# Fitting a nanobody to a DUF2384 domain protein

A tryptophan, its broad indole ring carried on a helix, is the landmark of this site on a DUF2384 domain-containing protein from Alphaproteobacteria. The site also includes leucines, a valine, and loops bearing a proline, an aspartate and two arginines.

Target sequence: MSAAKSVAAAVSGSIDTAQTRDALEIFSEIAEHWGLSTDQQINLLGSPARSTFFKWKKEGGTLPADTQERLSHIYSIYKALEILLPDTSVADGWMKRSNRAFAGESALERALTGLSGVYEVRRYLDAQRG

Starting nanobody: EVQLVESGGGLVQAGGSLRLSCAASGSIEDLDAMGWYRQAPGKQRVVVASISVDGGTSYSNSVKGRFTISRDNAKNTVYLQMNSLKPEDTAVYYCWLVLVQGKTYWGQGTQVTVSS

Predicted starting complex, target first:
Amino acid sequence: MSAAKSVAAAVSGSIDTAQTRDALEIFSEIAEHWGLSTDQQINLLGSPARSTFFKWKKEGGTLPADTQERLSHIYSIYKALEILLPDTSVADGWMKRSNRAFAGESALERALTGLSGVYEVRRYLDAQRG
Amino acid sequence: EVQLVESGGGLVQAGGSLRLSCAASGSIEDLDAMGWYRQAPGKQRVVVASISVDGGTSYSNSVKGRFTISRDNAKNTVYLQMNSLKPEDTAVYYCWLVLVQGKTYWGQGTQVTVSS
């Protein structure tokens, strides 16, 4: 509920230093909903060093453009799932469930391959909303 | 096209039980989850329970411990066992089915009325 509202705000704007902690808080809430390990979270953000990842969460800082783009896609994926699926627990589990559109792998497995994989998942969901 | 048919609704006294069934038919490819919503008079539809294809279940807080959702693995049929019914459970109960691509189908609803 609160994650969905915060995600909408983050998608509409660029992220400055004061907003980095808020953006990572939102991402951490999404990660909790999706049941992501720390390594998976780091991967989805563009594989920063672990110390950098934890520094961003604790103190903020300037996010690389690649990481900002990844966050935008991740927020859009989360929002699309909330719109498309009738139950929050079904929506939260969707990323890990096997999917024929991804050759029997999960959308999460596809997203972990890189930025193009994250974008592929976003595009798939956007097409279903259409 | 998928069609959903609910059954098992009715009038019951508080403390009683009902079992709802929902049978899905038609072209069901890549089922993701089935579940139940309910809508009380003058209120929004709210989630009651869901079951995903891999067996995971979820319940709203208002029904936990009293309601049990289950699915027949051989058929696309979902059940809702409703025990210890209260007047606040009075609503139209809607079955739903969602495919992996997010397409959701709804049943016509079945009335459950719990009298005190």
């Amino acid at each position: 509920m609160s994650a969905a509202k915060s995600v909408a705000a983050a998608v509409s704007g660029s992220i400055d230093t004061a907003q980095t902690r808020d953006a990572l808080e939102i991402f951490s809430e999404i990660a909790e909903h999706w049941g992501l390990s720390t390594d998976q979270q780091i991967n989805l953000l563009g594989s920063p060093a672990r110390s950098t990842f934890f520094k961003w969460k604790k103190e903020g800082g300037t996010l690389p453009a690649d990481t900002q783009e990844r966050l935008s896609h991740i927020y859009s994926i989360y929002k699309a799932l909330e719109i498309l699926l009738p139950d929050t627990s079904v929506a939260d589990g969707w990323m890990k469930r096997s999917n024929r559109a991804f050759a029997g792998e999960s959308a999460l497995e596809r997203a972990l391959t890189g930025l193009s994989g994250v974008y592929e998942v976003r595009r798939y969901l956007d097409a279903q909303r259409g | 096209e998928v069609q959903l048919v609910e059954s098992g609704g009715g009038l019951v006294q508080a403390g009683g039980s009902l079992r709802l069934s929902c049978a899905a038919s038609g072209s069901i490819e890549d089922l993701d989850a089935m579940g139940w919503y309910r809508q009380a008079p003058g209120k929004q539809r709210v989630v009651v329970a869901s079951i995903s294809v891999d067996g995971g279940t979820s319940y709203s807080n208002s029904v936990k411990g009293r309601f049990t959702i289950s699915r027949d693995n051989a058929k696309n049929t979902v059940y809702l066992q409703m025990n210890s019914l209260k007047p606040e459970d009075t609503a139209v109960y809607y079955c739903w089915l969602v495919l992996v691509q997010g397409k959701t189908y709804w049943g016509q609803g079945t009335q459950v009325t719990v009298s005190s």

All structures and binding effects here come from computation, and none was measured in a laboratory. Numbering is sequential along each chain, with no antibody scheme. Residues belong to the nanobody unless marked as the target's. Each variant is made from the incumbent, the best design so far, and compared with it.

## 1. What comes of Ser52 to Leu, Val100 to Asn and Gly102 to Ile?

Predicted binding is about the same, so the starting design remains the incumbent. Leu52 in CDR2 reaches target Val90. In CDR3, Asn100 adds hydrogen bonds to target Asn99, and Ile102 lies against target Leu84, Leu85, Trp94, Leu125 and Gln128. Losses may offset these gains: Ser58 stops bonding to target Ser89, and Gln101 leaves target Gln128.

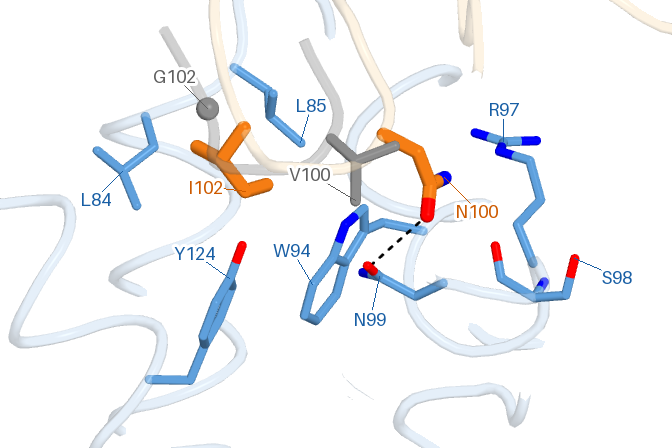
Val100 to Asn and Gly102 to Ile, with old side chains gray, new ones orange, and target residues including Leu85, Trp94 and Asn99 blue. In every panel, a dashed line is a polar contact in that particular model; a bond that most other predictions lack is treated as absent in the text.

## 2. How do Ser52 to Leu, Ser58 to Asn and Val100 to Asn fare?

They are predicted to diminish binding sharply. No reliable pose emerges, so the new contacts are unknown. Relative to variant 1, this design lacks Ile102 and replaces Ser58, the CDR2 partner of target Ser89; either difference could matter.

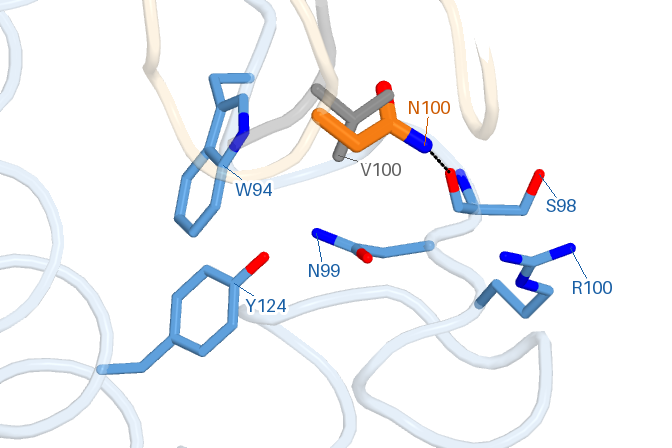
Val100 to Asn near target Trp94, Ser98 and Asn99.

## 3. What does Ser58 to Asn do alone?

Predicted binding is far weaker, and the nanobody cannot be placed with confidence. Serine's hydroxyl, which bonds to target Ser89, becomes a longer amide that may fit poorly in this particular background. This mutation could be enough to explain variant 2.

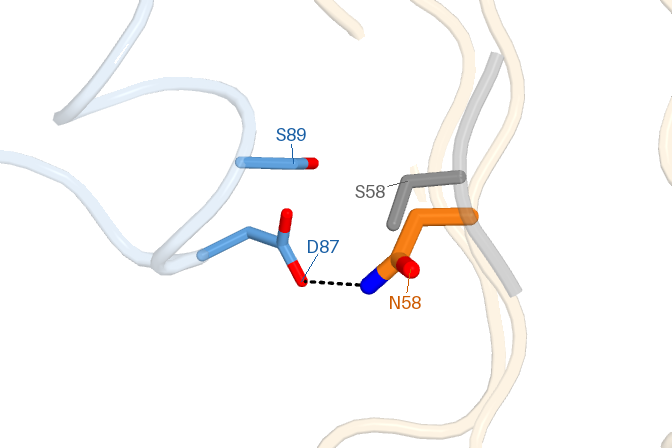
Ser58 to Asn beside target Asp87 and Ser89.

## 4. What about Thr104 to Met?

The mutation is computed to be highly unfavorable. Thr104 in CDR3 only grazes target Leu84 and Pro86. A longer side chain might disturb this edge of the interface, though the modelled complex is too uncertain to show how.

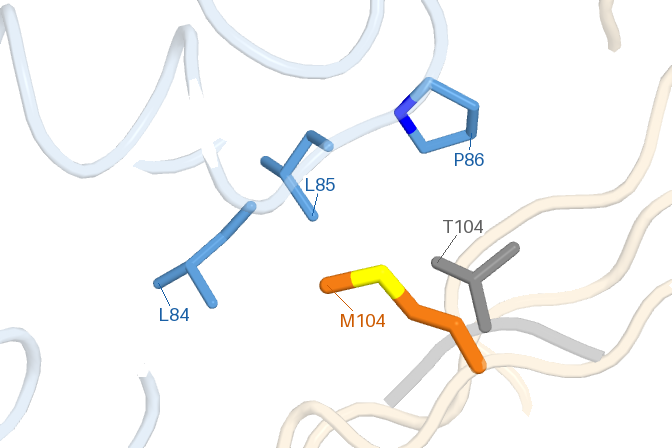
Thr104 to Met, laid onto the incumbent's pose, with target Leu84, Leu85 and Pro86.

## 5. What follows from Ser52 to Ala, Val98 to Tyr and Gln101 to Val?

This variant is far inferior by the score and has no dependable pose. In the incumbent's CDR3, Val98 rests on target Leu85 and Pro86, and Gln101 on target Gln128. Tyrosine may be too bulky for the valine's place, but no mutation is isolated.

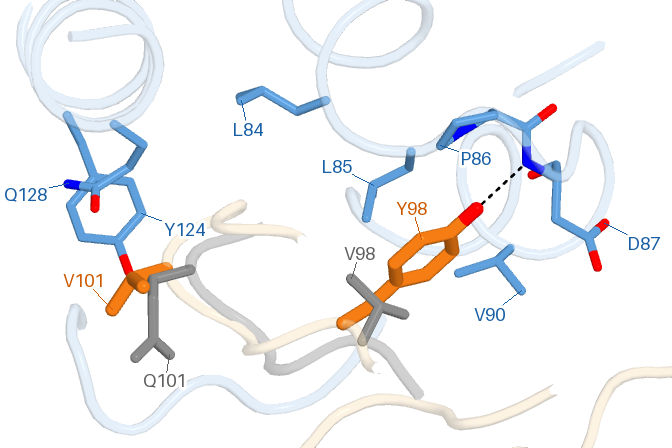
Val98 to Tyr and Gln101 to Val with target Leu85, Pro86 and Gln128.

## 6. How about Ser50 to Lys, Trp96 to Phe and Gly102 to Trp?

Predicted binding is much weaker, with the docking left unresolved. The set removes the Ser50 hydroxyl that bonds to target Asp87 and Ser89, shrinks the ring lying on target Pro86 and Asp87, and adds bulk near target Leu84 and Leu85. Any of these could be responsible.

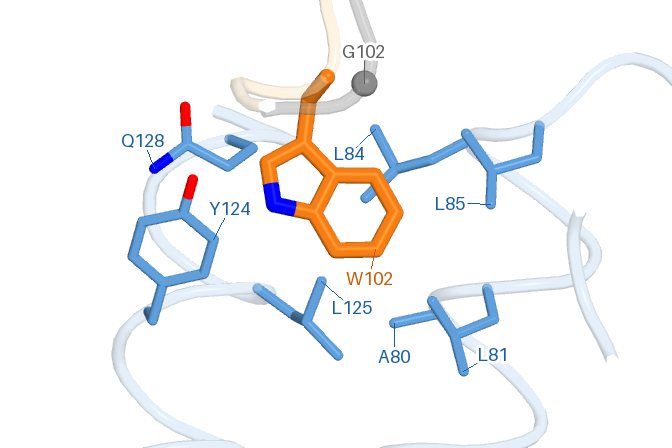
Gly102 to Trp, superimposed on the incumbent's pose, near target Leu81, Leu84, Leu85 and Leu125.

## 7. What happens with Ser52 to Leu, Gly102 to Ile and Lys103 to Asp?

Together they are predicted to boost binding greatly, and all three are carried forward. Leu52 covers target Val90, while Ile102 meets target Leu84, Leu85, Trp94 and Gln128, where glycine offers almost nothing. Val53 and Asp54 also engage target Arg97, although Ser58 loses its hydrogen bond.

Burying nonpolar surface plausibly helps, yet variant 1 shares Leu52 and Ile102 without gaining. The difference lies in keeping Val100 or adding Asp103, which has no stable target contact to explain an effect.

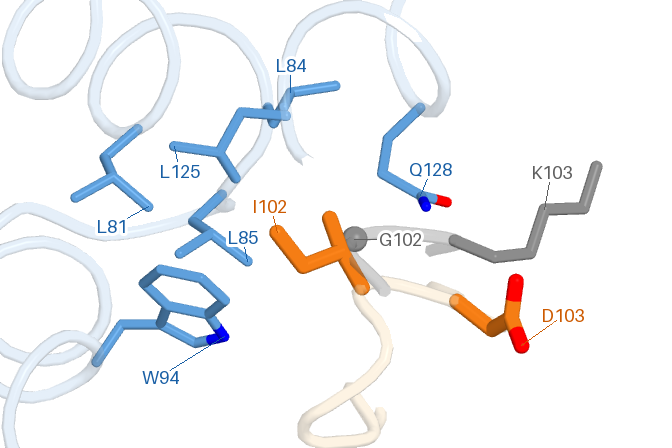
Gly102 to Ile and Lys103 to Asp with target Leu84, Leu85, Trp94 and Gln128.

## 8. What is the effect of Leu52 to Phe?

Predicted binding is far weaker than the new incumbent's. The ring touches target Ser89 as well as Val90, but Ser50 loses its bond to that serine, and Val53 and Asp54 release target Arg97. The larger side chain seems to shift CDR2, at a cost that contacts gained elsewhere do not repay.

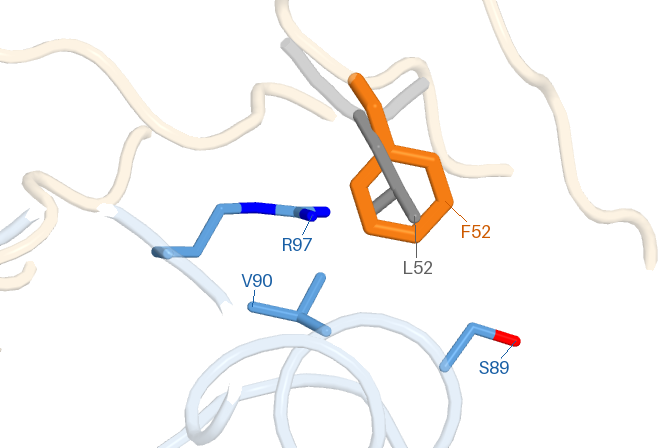
Leu52 to Phe beside target Ser89, Val90 and Arg97.

## 9. How does Asp32 to Tyr fare?

It is computed to be favorable, and Tyr32 joins the incumbent. This CDR1 position gives up a salt bridge to target Arg97 but still lies against it. The tyrosine also packs against target Val90 and Trp94 and hydrogen-bonds to their backbone. A ring that buries surface while its hydroxyl finds partners apparently suits this spot better than a charge.

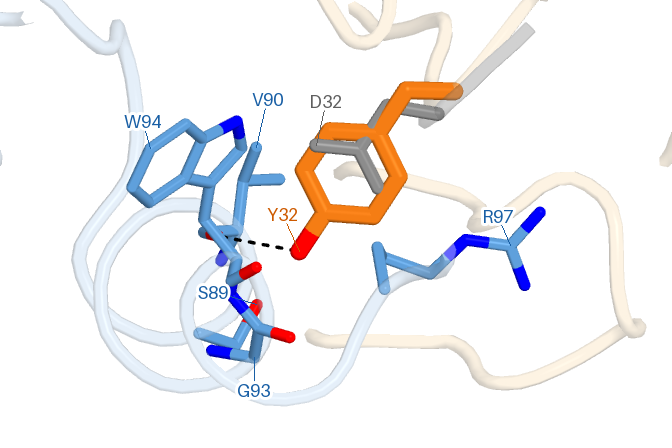
Asp32 to Tyr among target Val90, Gly93, Trp94 and Arg97.

## 10. What do Tyr32 to Asp, Gln101 to Glu and Ile102 to Leu do together?

They are predicted to diminish binding. Asp32 regains its salt bridge to target Arg97, and Glu101 trades a hydrogen bond with target Asn99 for a salt bridge with target Arg100. Leu102 gains target Tyr124 but leaves target Leu84 and Leu125. Given variant 9, losing the tyrosine is a likely contributor.

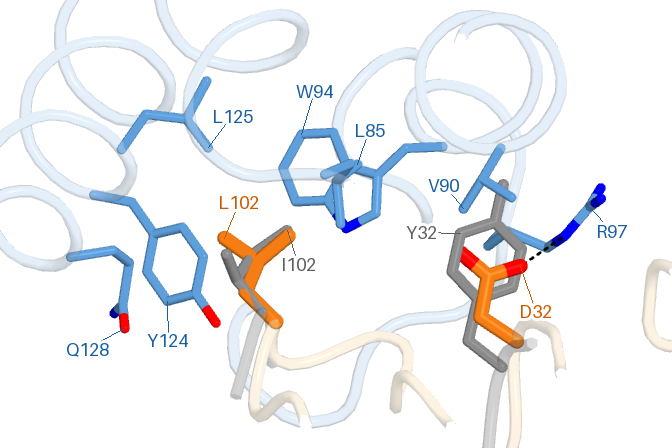
Ile102 to Leu and Tyr32 to Asp with target Leu85, Val90, Trp94, Arg97 and Tyr124.

## 11. Where does Ile102 to Thr lead?

Predicted binding is essentially unchanged, and Ile102 stays. Threonine keeps contact with target Leu84 and Leu85 while giving up target Trp94, Leu125 and Gln128. Both side chains branch at the beta carbon, so a compact shape against those first two leucines may be sufficient.

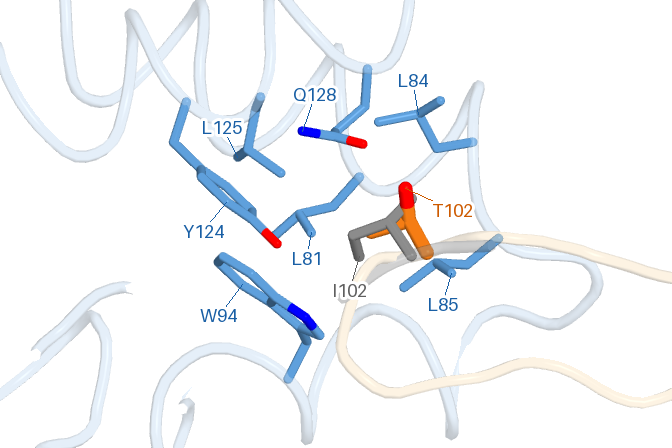
Ile102 to Thr near target Leu84, Leu85, Trp94 and Leu125.

## 12. And Tyr32 to Ser?

The result is far inferior by the score. Serine only brushes target Val90 and Arg97, and both the ring's packing and the bonds to the target backbone disappear. A hydroxyl on so short a side chain probably cannot reach the same partners.

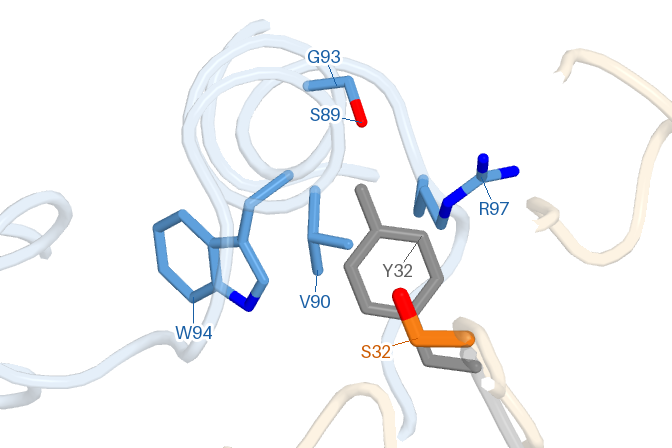
Tyr32 to Ser facing target Val90, Trp94 and Arg97.

## 13. What results from Glu29 to Asp, Asp30 to Phe and Leu31 to Glu?

This CDR1 combination is computed to be strongly unfavorable. Glu29 and Asp30 each form a salt bridge with target Arg100 in the incumbent. Now Phe30 leans on the arginine, and neither Asp29 nor Glu31 holds a lasting target contact. The stretch keeps its net charge, suggesting that the placement of the acids matters.

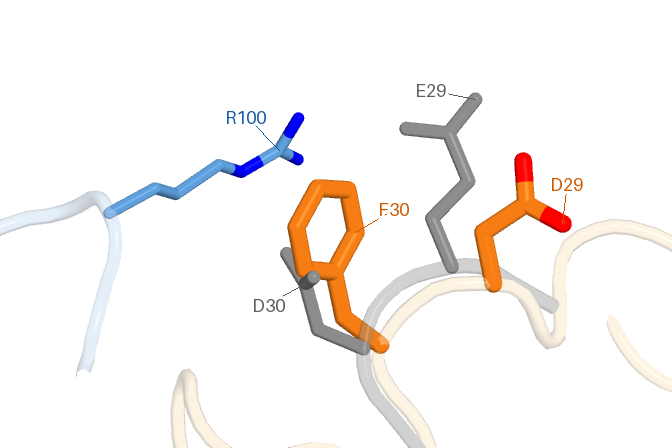
Asp30 to Phe and Glu29 to Asp beside target Arg100.

## 14. What does Thr104 to Gln change?

Predicted binding is weaker. Glutamine gains a hydrogen bond to the backbone of target Leu84, a residue threonine merely skims. However, Tyr37 in the framework loses its bond to the backbone of target Pro86, Trp96 lifts off that proline, and Ser50 stops packing against target Asp87. The new bond appears to come at its neighbors' expense.

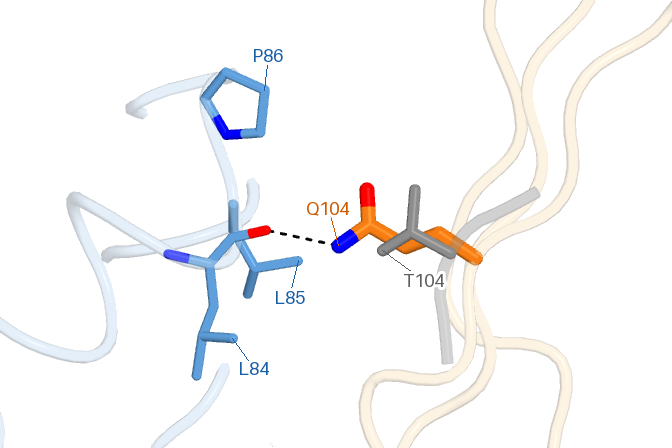
Thr104 to Gln alongside target Leu84, Leu85 and Pro86.

## 15. How do Asp30 to Ser, Tyr32 to Met and Ile102 to Val compare with the incumbent?

They are predicted to diminish binding greatly. Ser30 loses the salt bridge to target Arg100. Met32 retains tyrosine's packing partners but not its hydrogen bonds, and Val102 gives up only target Leu125. Since the similarly shaped threonine is tolerated at 102, the lost polar contacts in CDR1 are the likelier cause.

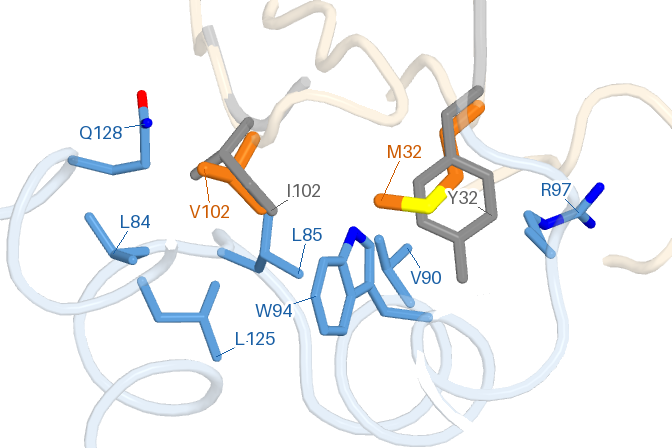
Ile102 to Val and Tyr32 to Met with target Leu84, Leu85, Val90, Trp94 and Arg97.

## 16. What about Leu31 to Pro, Ala33 to Ile and Asp103 to Glu?

Predicted binding is far weaker, and no trustworthy complex emerges. Of the original residues, only Ala33 steadily touches the target, at Val90. Isoleucine could crowd that contact, or proline could bend CDR1, but the effects cannot be separated.

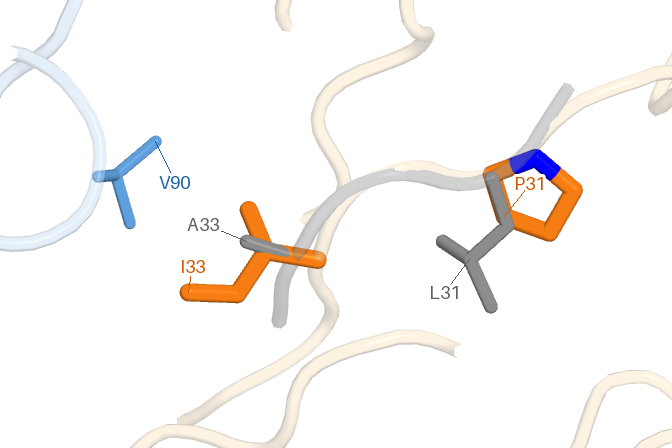
Ala33 to Ile and Leu31 to Pro with target Val90.

## 17. What comes of Ser50 to Thr, Leu52 to Tyr and Ser58 to Thr?

This CDR2 variant is inferior by the score. Tyr52 adds hydrogen bonds to target Ser89 and Val90, but Thr50 keeps only the bond to target Asp87, and Ala33 parts from target Val90. Position 58 remains marginal. As in variant 8, an aromatic ring at 52 may displace nearby contacts.

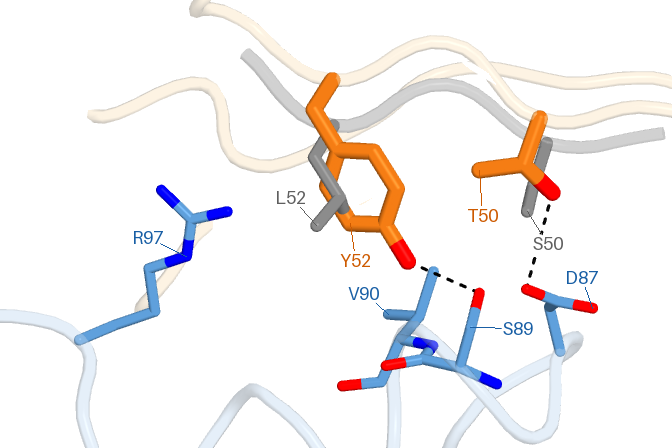
Leu52 to Tyr and Ser50 to Thr near target Asp87, Ser89 and Val90.

## 18. What happens with Ser58 to Asn, Leu99 to Thr and Val100 to Asn?

Predicted binding is stronger, and all three mutations are kept. Asn100 preserves the backbone bond to target Trp94 and adds hydrogen bonds to target Arg97, Ser98 and Asn99, while Gln101 gains a bond to target Arg100. Asn58 settles against target Ser89, and Thr99 has no persistent target contact.

An amide at 100 plausibly suits this polar target loop, though no single mutation can take the credit. Asn58, so costly in variant 3, may be acceptable because the serine it replaces here has already lost its hydrogen bond.

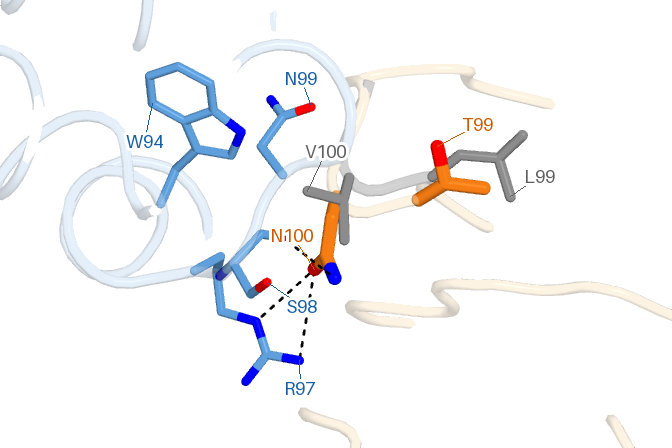
Val100 to Asn and Leu99 to Thr with target Trp94, Arg97, Ser98 and Asn99.

## Which design comes out ahead?

Variant 18 is the best overall, with a confidently modelled interface and far stronger predicted binding than the start. Its new residues are Tyr32, Leu52, Asn58, Thr99, Asn100, Ile102 and Asp103.

Final sequence: EVQLVESGGGLVQAGGSLRLSCAASGSIEDLYAMGWYRQAPGKQRVVVASILVDGGTNYSNSVKGRFTISRDNAKNTVYLQMNSLKPEDTAVYYCWLVTNQIDTYWGQGTQVTVSS

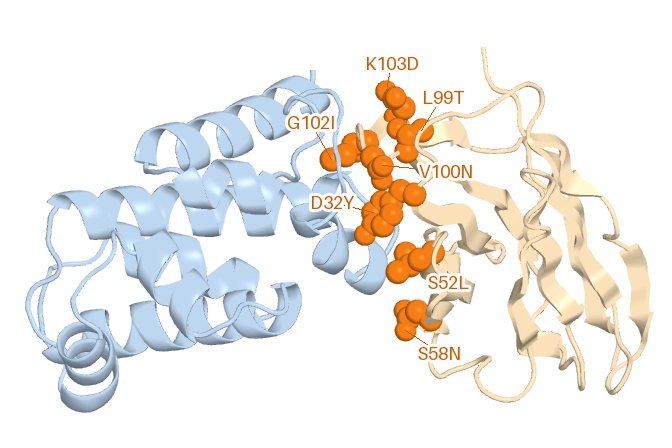
The whole final complex, with the target pale blue, the nanobody pale orange, and side chains that differ from the start as orange spheres.

## What does this target want from a binder?

The predictions favor nonpolar packing bordered by well-placed polar groups. The clearest preference is tyrosine at 32, which both covers target Val90 and Trp94 and bonds to their backbone. Leucine at 52 suits target Val90, and isoleucine or threonine at 102 suits target Leu84 and Leu85.

Along the target loop from Arg97 to Arg100, the favored design presents an acid at 30 and amides at 100 and 101. It retains aromatic Tyr37 and Trp96 on target Pro86, small Ala33 on target Val90, and the Ser50 hydroxyl at target Asp87 and Ser89.

The predictions discourage aromatic rings at 52, long side chains at 104, serine at 32, and combinations that remove the acid at 30. They also suggest judging each mutation in its current background, since an added contact can displace others and asparagine at 58 appears in both a large loss and a gain.